The target is autophagy-related protein 101 from Delphacidae.

Target sequence: MNAQLETIDIQVCGSQIMESVSSIFHTILLNRSMGKFSFNEDGTKSVGTVGYRDIDCNFVDLTYVACSSDVLDEHIRSPIRDFSEQLRSCCDMTSNPSGQISLHFYQKRKSRWKSTSVPWEIWNLDVELIKLNNQFEIEIHREQISQVLSDKLFIVIEALDKHIYTPDNVSLENLDTVFETSFPDIQPYLFEIVYVTPNNNTFFNNTKQQIYDFIHKSVFL

Starting minibinder: MSELEKEVNEMMDAFISELKQNKKVSQKMIVAFYSRLKIYLKENGASPELIKKLLKQFKERVKEVF

Co-folded model of the target and the binder:
Amino acid sequence: MNAQLETIDIQVCGSQIMESVSSIFHTILLNRSMGKFSFNEDGTKSVGTVGYRDIDCNFVDLTYVACSSDVLDEHIRSPIRDFSEQLRSCCDMTSNPSGQISLHFYQKRKSRWKSTSVPWEIWNLDVELIKLNNQFEIEIHREQISQVLSDKLFIVIEALDKHIYTPDNVSLENLDTVFETSFPDIQPYLFEIVYVTPNNNTFFNNTKQQIYDFIHKSVFL
Amino acid sequence: MSELEKEVNEMMDAFISELKQNKKVSQKMIVAFYSRLKIYLKENGASPELIKKLLKQFKERVKEVF
């Protein structure tokens, strides 16, 4: 099965990375999350309610809707923060460093010998970090990025409507092969966030290369 | 025209009117409003075809303001 693949590019200053990436990932997860399943004795199921909240950005002029789940928010905030910190650390080495942060939806497939992760939808964000010389340029770019980001979010929402495959045929016994069941309030499809940033030193930074190699091997089967 | 479609058109009319009056303040809310419309339509059982139609109309009306 070939995963449905979407790639979106943005150009932002360092202070805008977190909110730009978060707005896109929360919009995707809004459309890829369900309420908690409850299974009745006769094999029928019911689905709990998902809450929604508006999030007002501080560094871009944008409001977006997210699932009202602090656990989900914290879960995605950590890898986005790590990506932001690593990309920003590259700033002195190149004029406009670029990195990729990705949201992968997968399902588990069990065989006799092992369980494997099979991706079915992948969202790549190509982020170019731009340098602005002063606070005045940052404020002007803040208004400009909000329009660009809004257009990208419409592209995301339209692509979500076009993607015809989502895992189905869910039962109590296979629920955890399709959904992330550890959250108490919400049940997104199984997903993983991975990222790649440029090396801001020579290639002697083997730890970053080992992470890239691991990510590549684990998600693109 | 269904009652749901009338109701959503009224919501869209209200937001577009606010956007025309307060572009700078309301412009940042456009994506949130779009997401809220989509949620409302899904929760009220709108067909995928109706959802696509109404959200396309909303996008077109937003472009006309700018």

Every structure and outcome described here is a computational prediction, and none has been checked by experiment.

## Mutant 1: position 36

Changing arginine 36 to phenylalanine, in the binder's second helix, scores far below the starting design. Arg36 forms a salt bridge with the target's Asp54 and rests against its Val65. The mutant has no reliably predicted binding mode, plausibly because a nonpolar ring leaves that carboxylate without a partner.

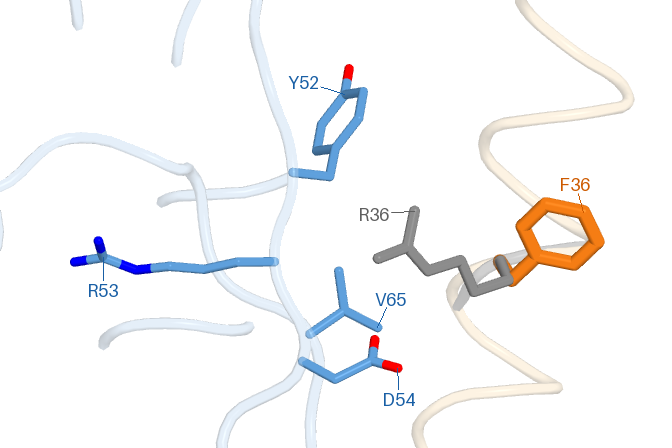
Arginine 36 to phenylalanine overlaid on the earlier pose near target Asp54 and Val65, with the old side chain gray, the new one orange and target residues blue. Each close-up shows one of several predicted models, with close polar atoms joined by dashes; some don't hold up in repeat predictions, and the text doesn't count them.

## Mutant 2: positions 24, 28 and 34

Helix 2 takes three replacements: lysine 24 to threonine, lysine 28 to glutamate and tyrosine 34 to tryptophan. The result is far inferior to the incumbent, still the starting design. Lys24 has no lasting contact, but Lys28 lies against target Asp61 and Leu62, and Tyr34 against target Phe154 and Ile157. The mutant's placement is uncertain; charge repulsion at Asp61 or crowding by tryptophan could be responsible.

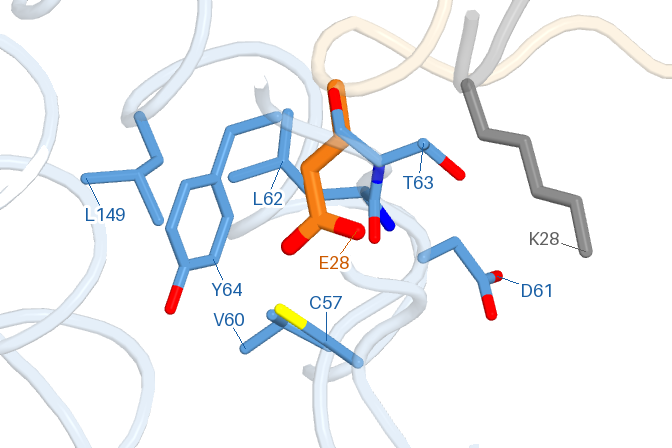
Lysine 28 to glutamate, overlaid on the earlier pose near target Asp61, Leu62 and Thr63.

## Mutant 3: positions 8 and 36

Valine 8 to alanine, in helix 1, together with arginine 36 to phenylalanine, scores far below the incumbent. Val8 makes no regular contact with the target. Again no dependable complex emerges, and the replacement at 36, which removes the salt bridge to target Asp54, is enough to do that alone.

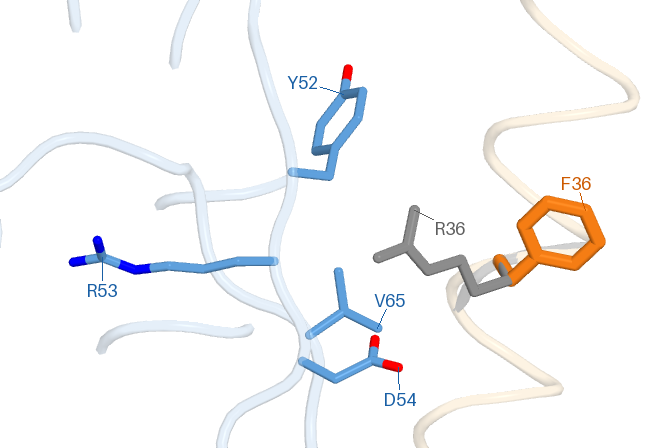
Arginine 36 to phenylalanine, overlaid on the earlier pose beside target Tyr52, Asp54 and Val65.

## Mutant 4: positions 29, 31 and 35

With methionine 29 to arginine, valine 31 to asparagine and serine 35 to arginine, all in helix 2, the design is inferior by a wide margin. Met29 normally touches target Thr63 and Ser35 touches Val65, while Val31 nestles among the target's Leu62, Ser150, Leu153 and Phe154. The mutant cannot be placed with confidence. An amide in that largely hydrophobic pocket is a likely cost, though either long arginine could also interfere.

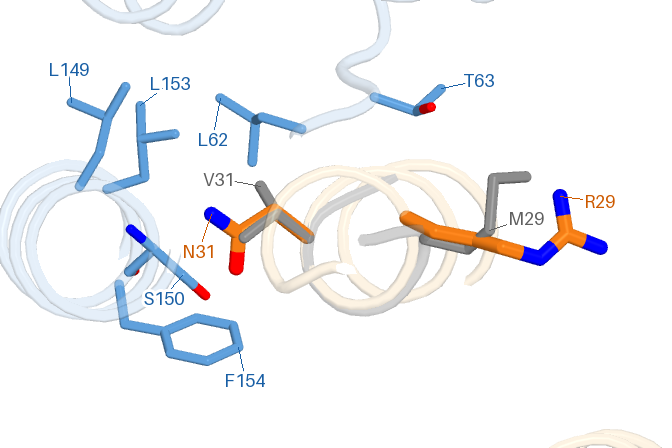
Methionine 29 to arginine and valine 31 to asparagine, overlaid on the earlier pose near target Leu62, Thr63, Leu153 and Phe154.

## Mutant 5: positions 36 and 59

Arginine 36 to alanine, paired with lysine 59 to tryptophan in helix 3, also scores far below the incumbent. Lys59 lies on target Phe154 and forms a salt bridge with Glu158, much as Arg36 does with Asp54. Neither new side chain can pair with an acid, which may be why the predicted docking becomes unreliable.

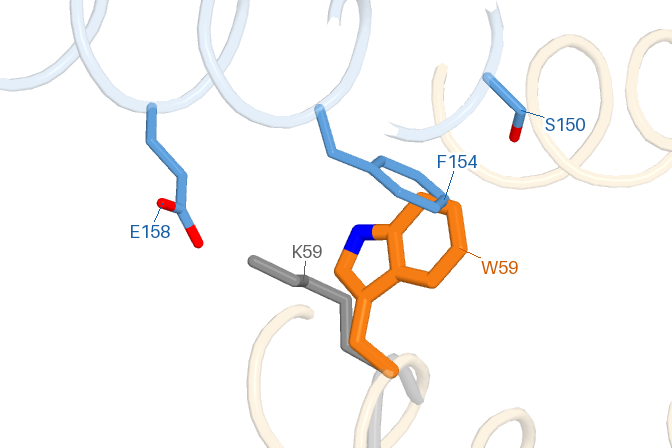
Lysine 59 to tryptophan, overlaid on the earlier pose near target Phe154 and Glu158.

## Mutant 6: positions 34 and 36

Tyrosine 34 to methionine with arginine 36 to histidine is superior by the score and becomes the incumbent. Met34 keeps the packing on target Phe154 and Ile157. His36 trades the Asp54 salt bridge for a hydrogen bond, stays on Val65 and adds contact with Tyr52. Elsewhere, binder Lys38 hydrogen-bonds to the backbone of target Ile157, and binder Phe58 meets Phe154.

Histidine offers a ring that can still serve the aspartate, which phenylalanine cannot. How the gain divides between the replacements is unknown.

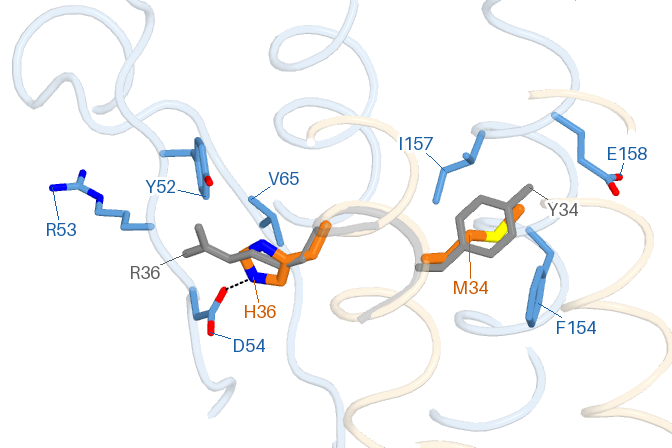
Arginine 36 to histidine and tyrosine 34 to methionine, with target Tyr52, Asp54, Val65, Phe154 and Ile157.

## Mutant 7: position 55

Leucine 55 to isoleucine, in helix 3, scores below the incumbent. Both side chains only graze target Ile157, but binder Lys38 loses its hydrogen bond to that residue's backbone. Moving the side-chain branch may disturb how the binder's helices fit together.

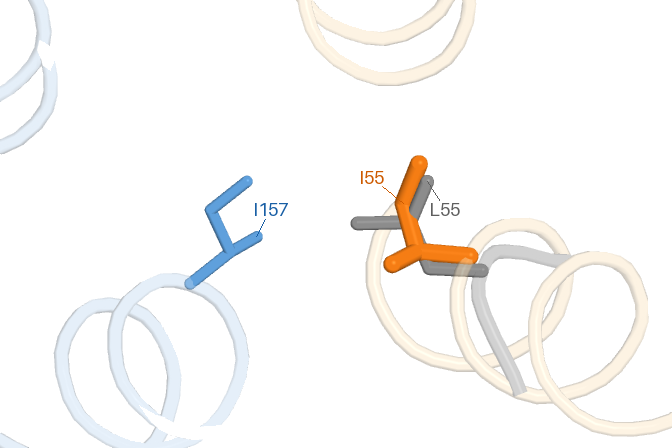
Leucine 55 to isoleucine, beside target Ile157.

## Mutant 8: positions 28 and 38

Lysine 28 to glutamate plus lysine 38 to glutamate gives a far inferior design. Lys38 hydrogen-bonds to target Asn31 and the Ile157 backbone and forms a salt bridge with Asp161, while Lys28 lies against Asp61. Each replacement thus brings a negative charge toward a target aspartate, a plausible reason why no convincing complex is predicted.

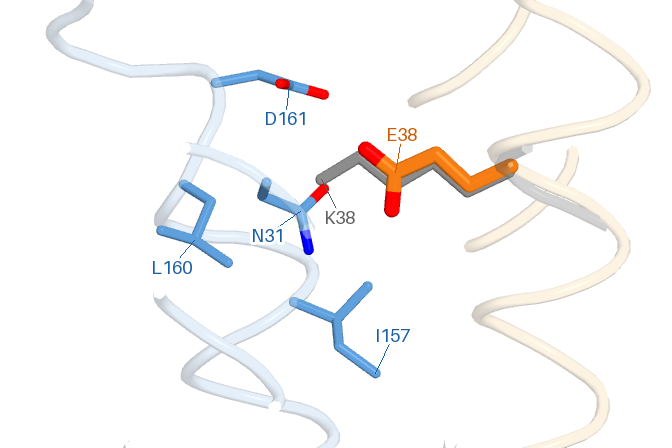
Lysine 38 to glutamate, overlaid on the earlier pose near target Asn31, Ile157 and Asp161.

## Mutant 9: position 63

Lysine 63 to tyrosine, in helix 3, scores level with the incumbent and is not kept. The lysine has no consistent contact, whereas tyrosine hydrogen-bonds to target Asp151 and leans on Phe154. Binder Lys59 gains packing on Glu158 and binder Val62 on Phe154, but Lys38 loses its bond to the Ile157 backbone, perhaps cancelling the benefit.

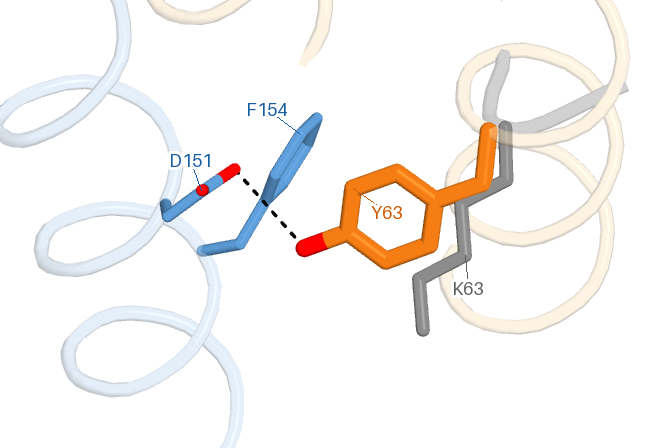
Lysine 63 to tyrosine, with target Asp151 and Phe154.

## Mutant 10: positions 30 and 43

Isoleucine 30 to leucine and glutamate 43 to leucine, both in helix 2, leave the score essentially unchanged, so the incumbent stays. Leu30 covers target Phe154 as isoleucine does, and binder Val31 gains contact with that ring. Position 43 gives up only a glancing touch on target Tyr52, suggesting that it is peripheral.

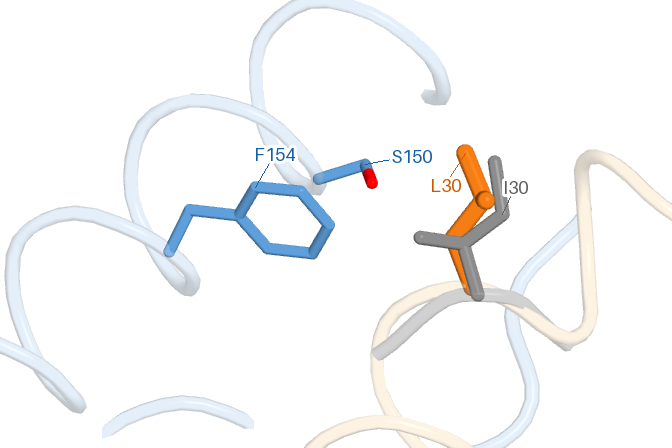
Isoleucine 30 to leucine, near target Ser150 and Phe154.

## Mutant 11: positions 29, 32 and 51

Combining methionine 29 to tryptophan, alanine 32 to proline and, in helix 3, isoleucine 51 to leucine is inferior by the score. Trp29 stays on target Thr63, and position 51 still just brushes Asp161. Pro32 keeps Thr63 but loses Tyr64, while binder Lys28 parts from Asp61 and Val31 from Leu62. Proline lacks a backbone NH and may distort helix 2 against the target strand, though it is not tested alone.

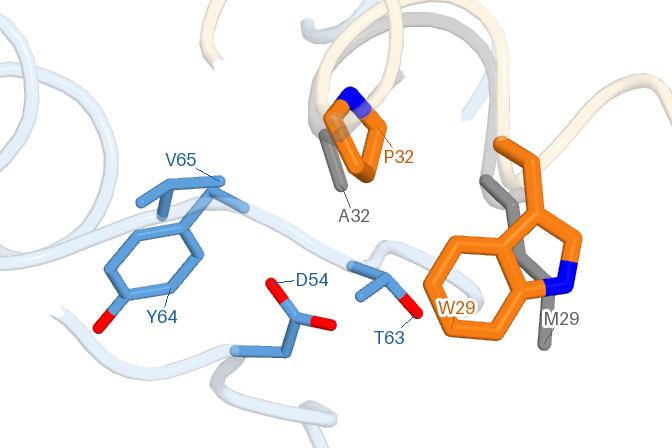
Alanine 32 to proline and methionine 29 to tryptophan, near target Thr63, Tyr64 and Val65.

## Mutant 12: position 58

Phenylalanine 58 to tyrosine, in helix 3, scores above the incumbent and takes its place. The ring still packs on target Phe154, and the added hydroxyl shows no hydrogen bond to the target. The gains appear in helix 2: Ile30 reaches target Ser150, Val31 reaches Phe154 and Met34 reaches Glu158. Tyrosine may therefore act indirectly, seating the binder more closely on the target helix.

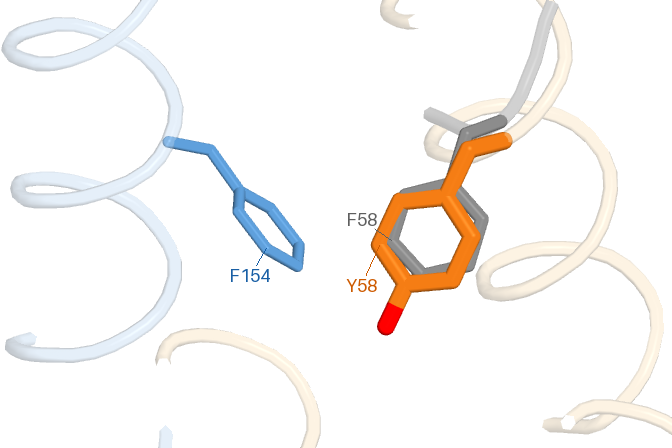
Phenylalanine 58 to tyrosine, next to target Phe154.

## Mutant 13: positions 31, 34 and 58

The combination of valine 31 to threonine, methionine 34 to alanine and tyrosine 58 to phenylalanine scores below the incumbent. Thr31 loses target Leu62, and Ala34 keeps Phe154 but falls short of Ile157 and Glu158. Binder Ala32 also loses a backbone hydrogen bond to target Thr63, and the packing of Ile30 on Ser150 and Lys59 on Glu158 disappears. Reduced hydrophobic coverage probably hurts, but Phe58 also undoes the previous gain.

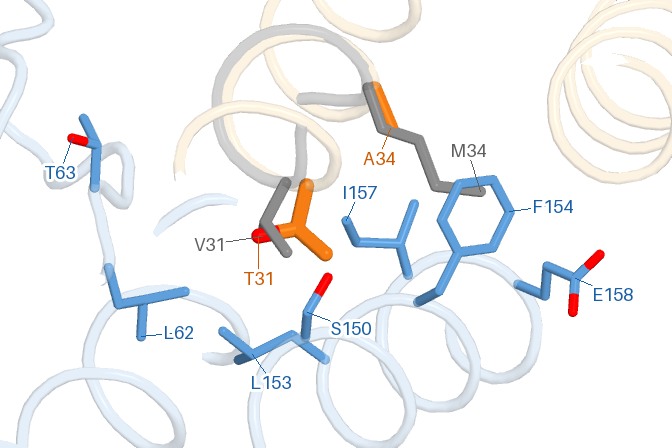
Valine 31 to threonine and methionine 34 to alanine, with target Leu62, Leu153, Phe154, Ile157 and Glu158.

## Mutant 14: positions 28, 32 and 34

Lysine 28 to arginine, alanine 32 to aspartate and methionine 34 to phenylalanine together are far inferior. The prediction settles on no trustworthy arrangement. In the incumbent, Ala32 fits against target Thr63 and Tyr64, close enough for a backbone hydrogen bond, so a larger, charged residue may be hard to accommodate. Effects of Arg28 near target Asp61, or Phe34 near Phe154, cannot be excluded.

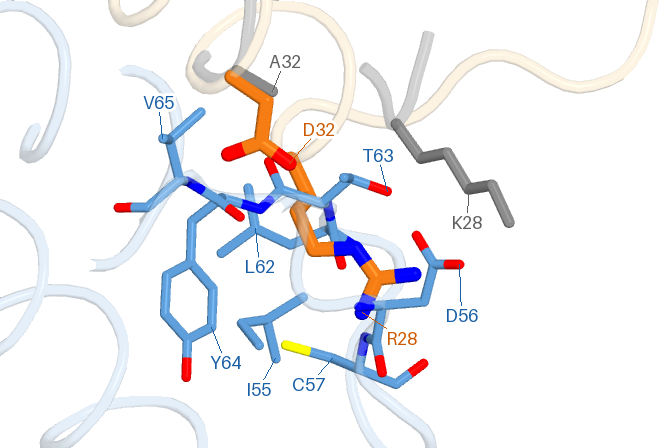
Lysine 28 to arginine and alanine 32 to aspartate, overlaid on the earlier pose near target Leu62, Thr63 and Tyr64.

## Mutant 15: positions 29, 30 and 63

Methionine 29 to histidine, isoleucine 30 to threonine and lysine 63 to tyrosine make a superior design, which is carried forward. His29 turns a faint contact with target Thr63 into a hydrogen bond, and Thr30 keeps Phe154 while losing Ser150. Tyr63 hydrogen-bonds to target Asp151 and packs against it and Phe154. Binder Gln27 gains a hydrogen bond to Gln147, although Tyr58 leaves Phe154.

The new polar pairings may explain the gain. Tyr63 alone is neutral in mutant 9, so it cannot simply be given the credit.

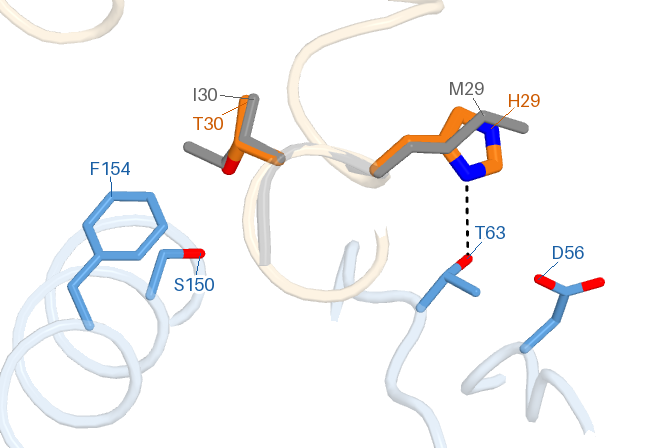
Isoleucine 30 to threonine and methionine 29 to histidine, near target Thr63, Ser150 and Phe154.

## Mutant 16: positions 30 and 35

Threonine 30 to phenylalanine with serine 35 to valine scores below the incumbent. Phe30 remains on target Phe154, and Val35 adds Ile157 to the existing Val65 contact. However, binder Ala32 loses Tyr64, Met34 loses Glu158 and Lys38 loses its bond to the Ile157 backbone. The extra bulk may push helix 2 slightly out of position.

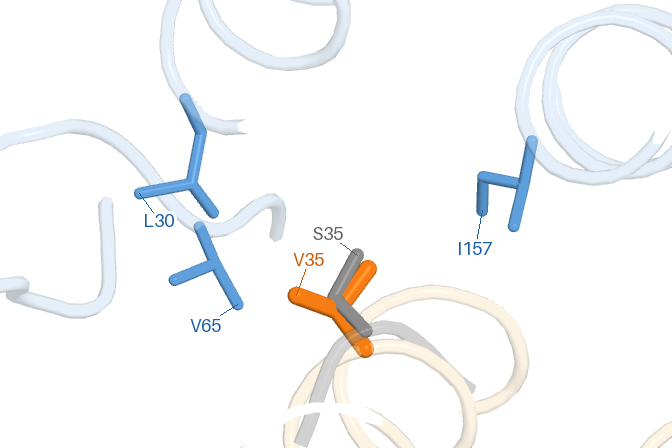
Serine 35 to valine, with target Leu30, Val65 and Ile157.

## The resulting design

Mutant 15 is the best overall, scoring far above the start with a confidently predicted interface. It carries His29, Thr30, Met34, His36, Tyr58 and Tyr63.

Final sequence: MSELEKEVNEMMDAFISELKQNKKVSQKHTVAFMSHLKIYLKENGASPELIKKLLKQYKERVYEVF

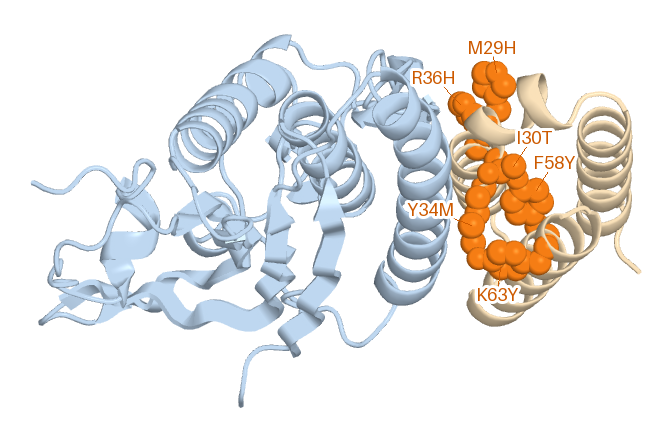
The whole final complex, with the target pale blue, the binder pale orange and side chains that differ from the start as orange spheres.

## What the target wants

The predictions favor a binder whose second helix lies between the target strand at Thr63 to Val65 and the target helix bearing Phe154 and Ile157. At the centre they favor hydrophobic Val31, flexible Met34 and small residues at 32 and 35. Helix 3 helps cover Phe154 through Lys59, Val62 and Tyr63, and tyrosine is preferred to phenylalanine at 58.

Around this core, the target's acids appear to want positive or hydrogen-bonding partners: Lys28 near Asp61, His36 at Asp54, Lys38 and Lys42 at Asp161, Lys59 at Glu158 and Tyr63 at Asp151. Binder Gln27 and His29 add hydrogen bonds to target Gln147 and Thr63.

The clearest things to avoid are phenylalanine at 36 and isoleucine at 55, each tested alone. With less certainty, since these come in combinations, the predictions disfavor acids at 28, 32 and 38, proline at 32, polar residues at 31, alanine at 34 and added bulk at 35.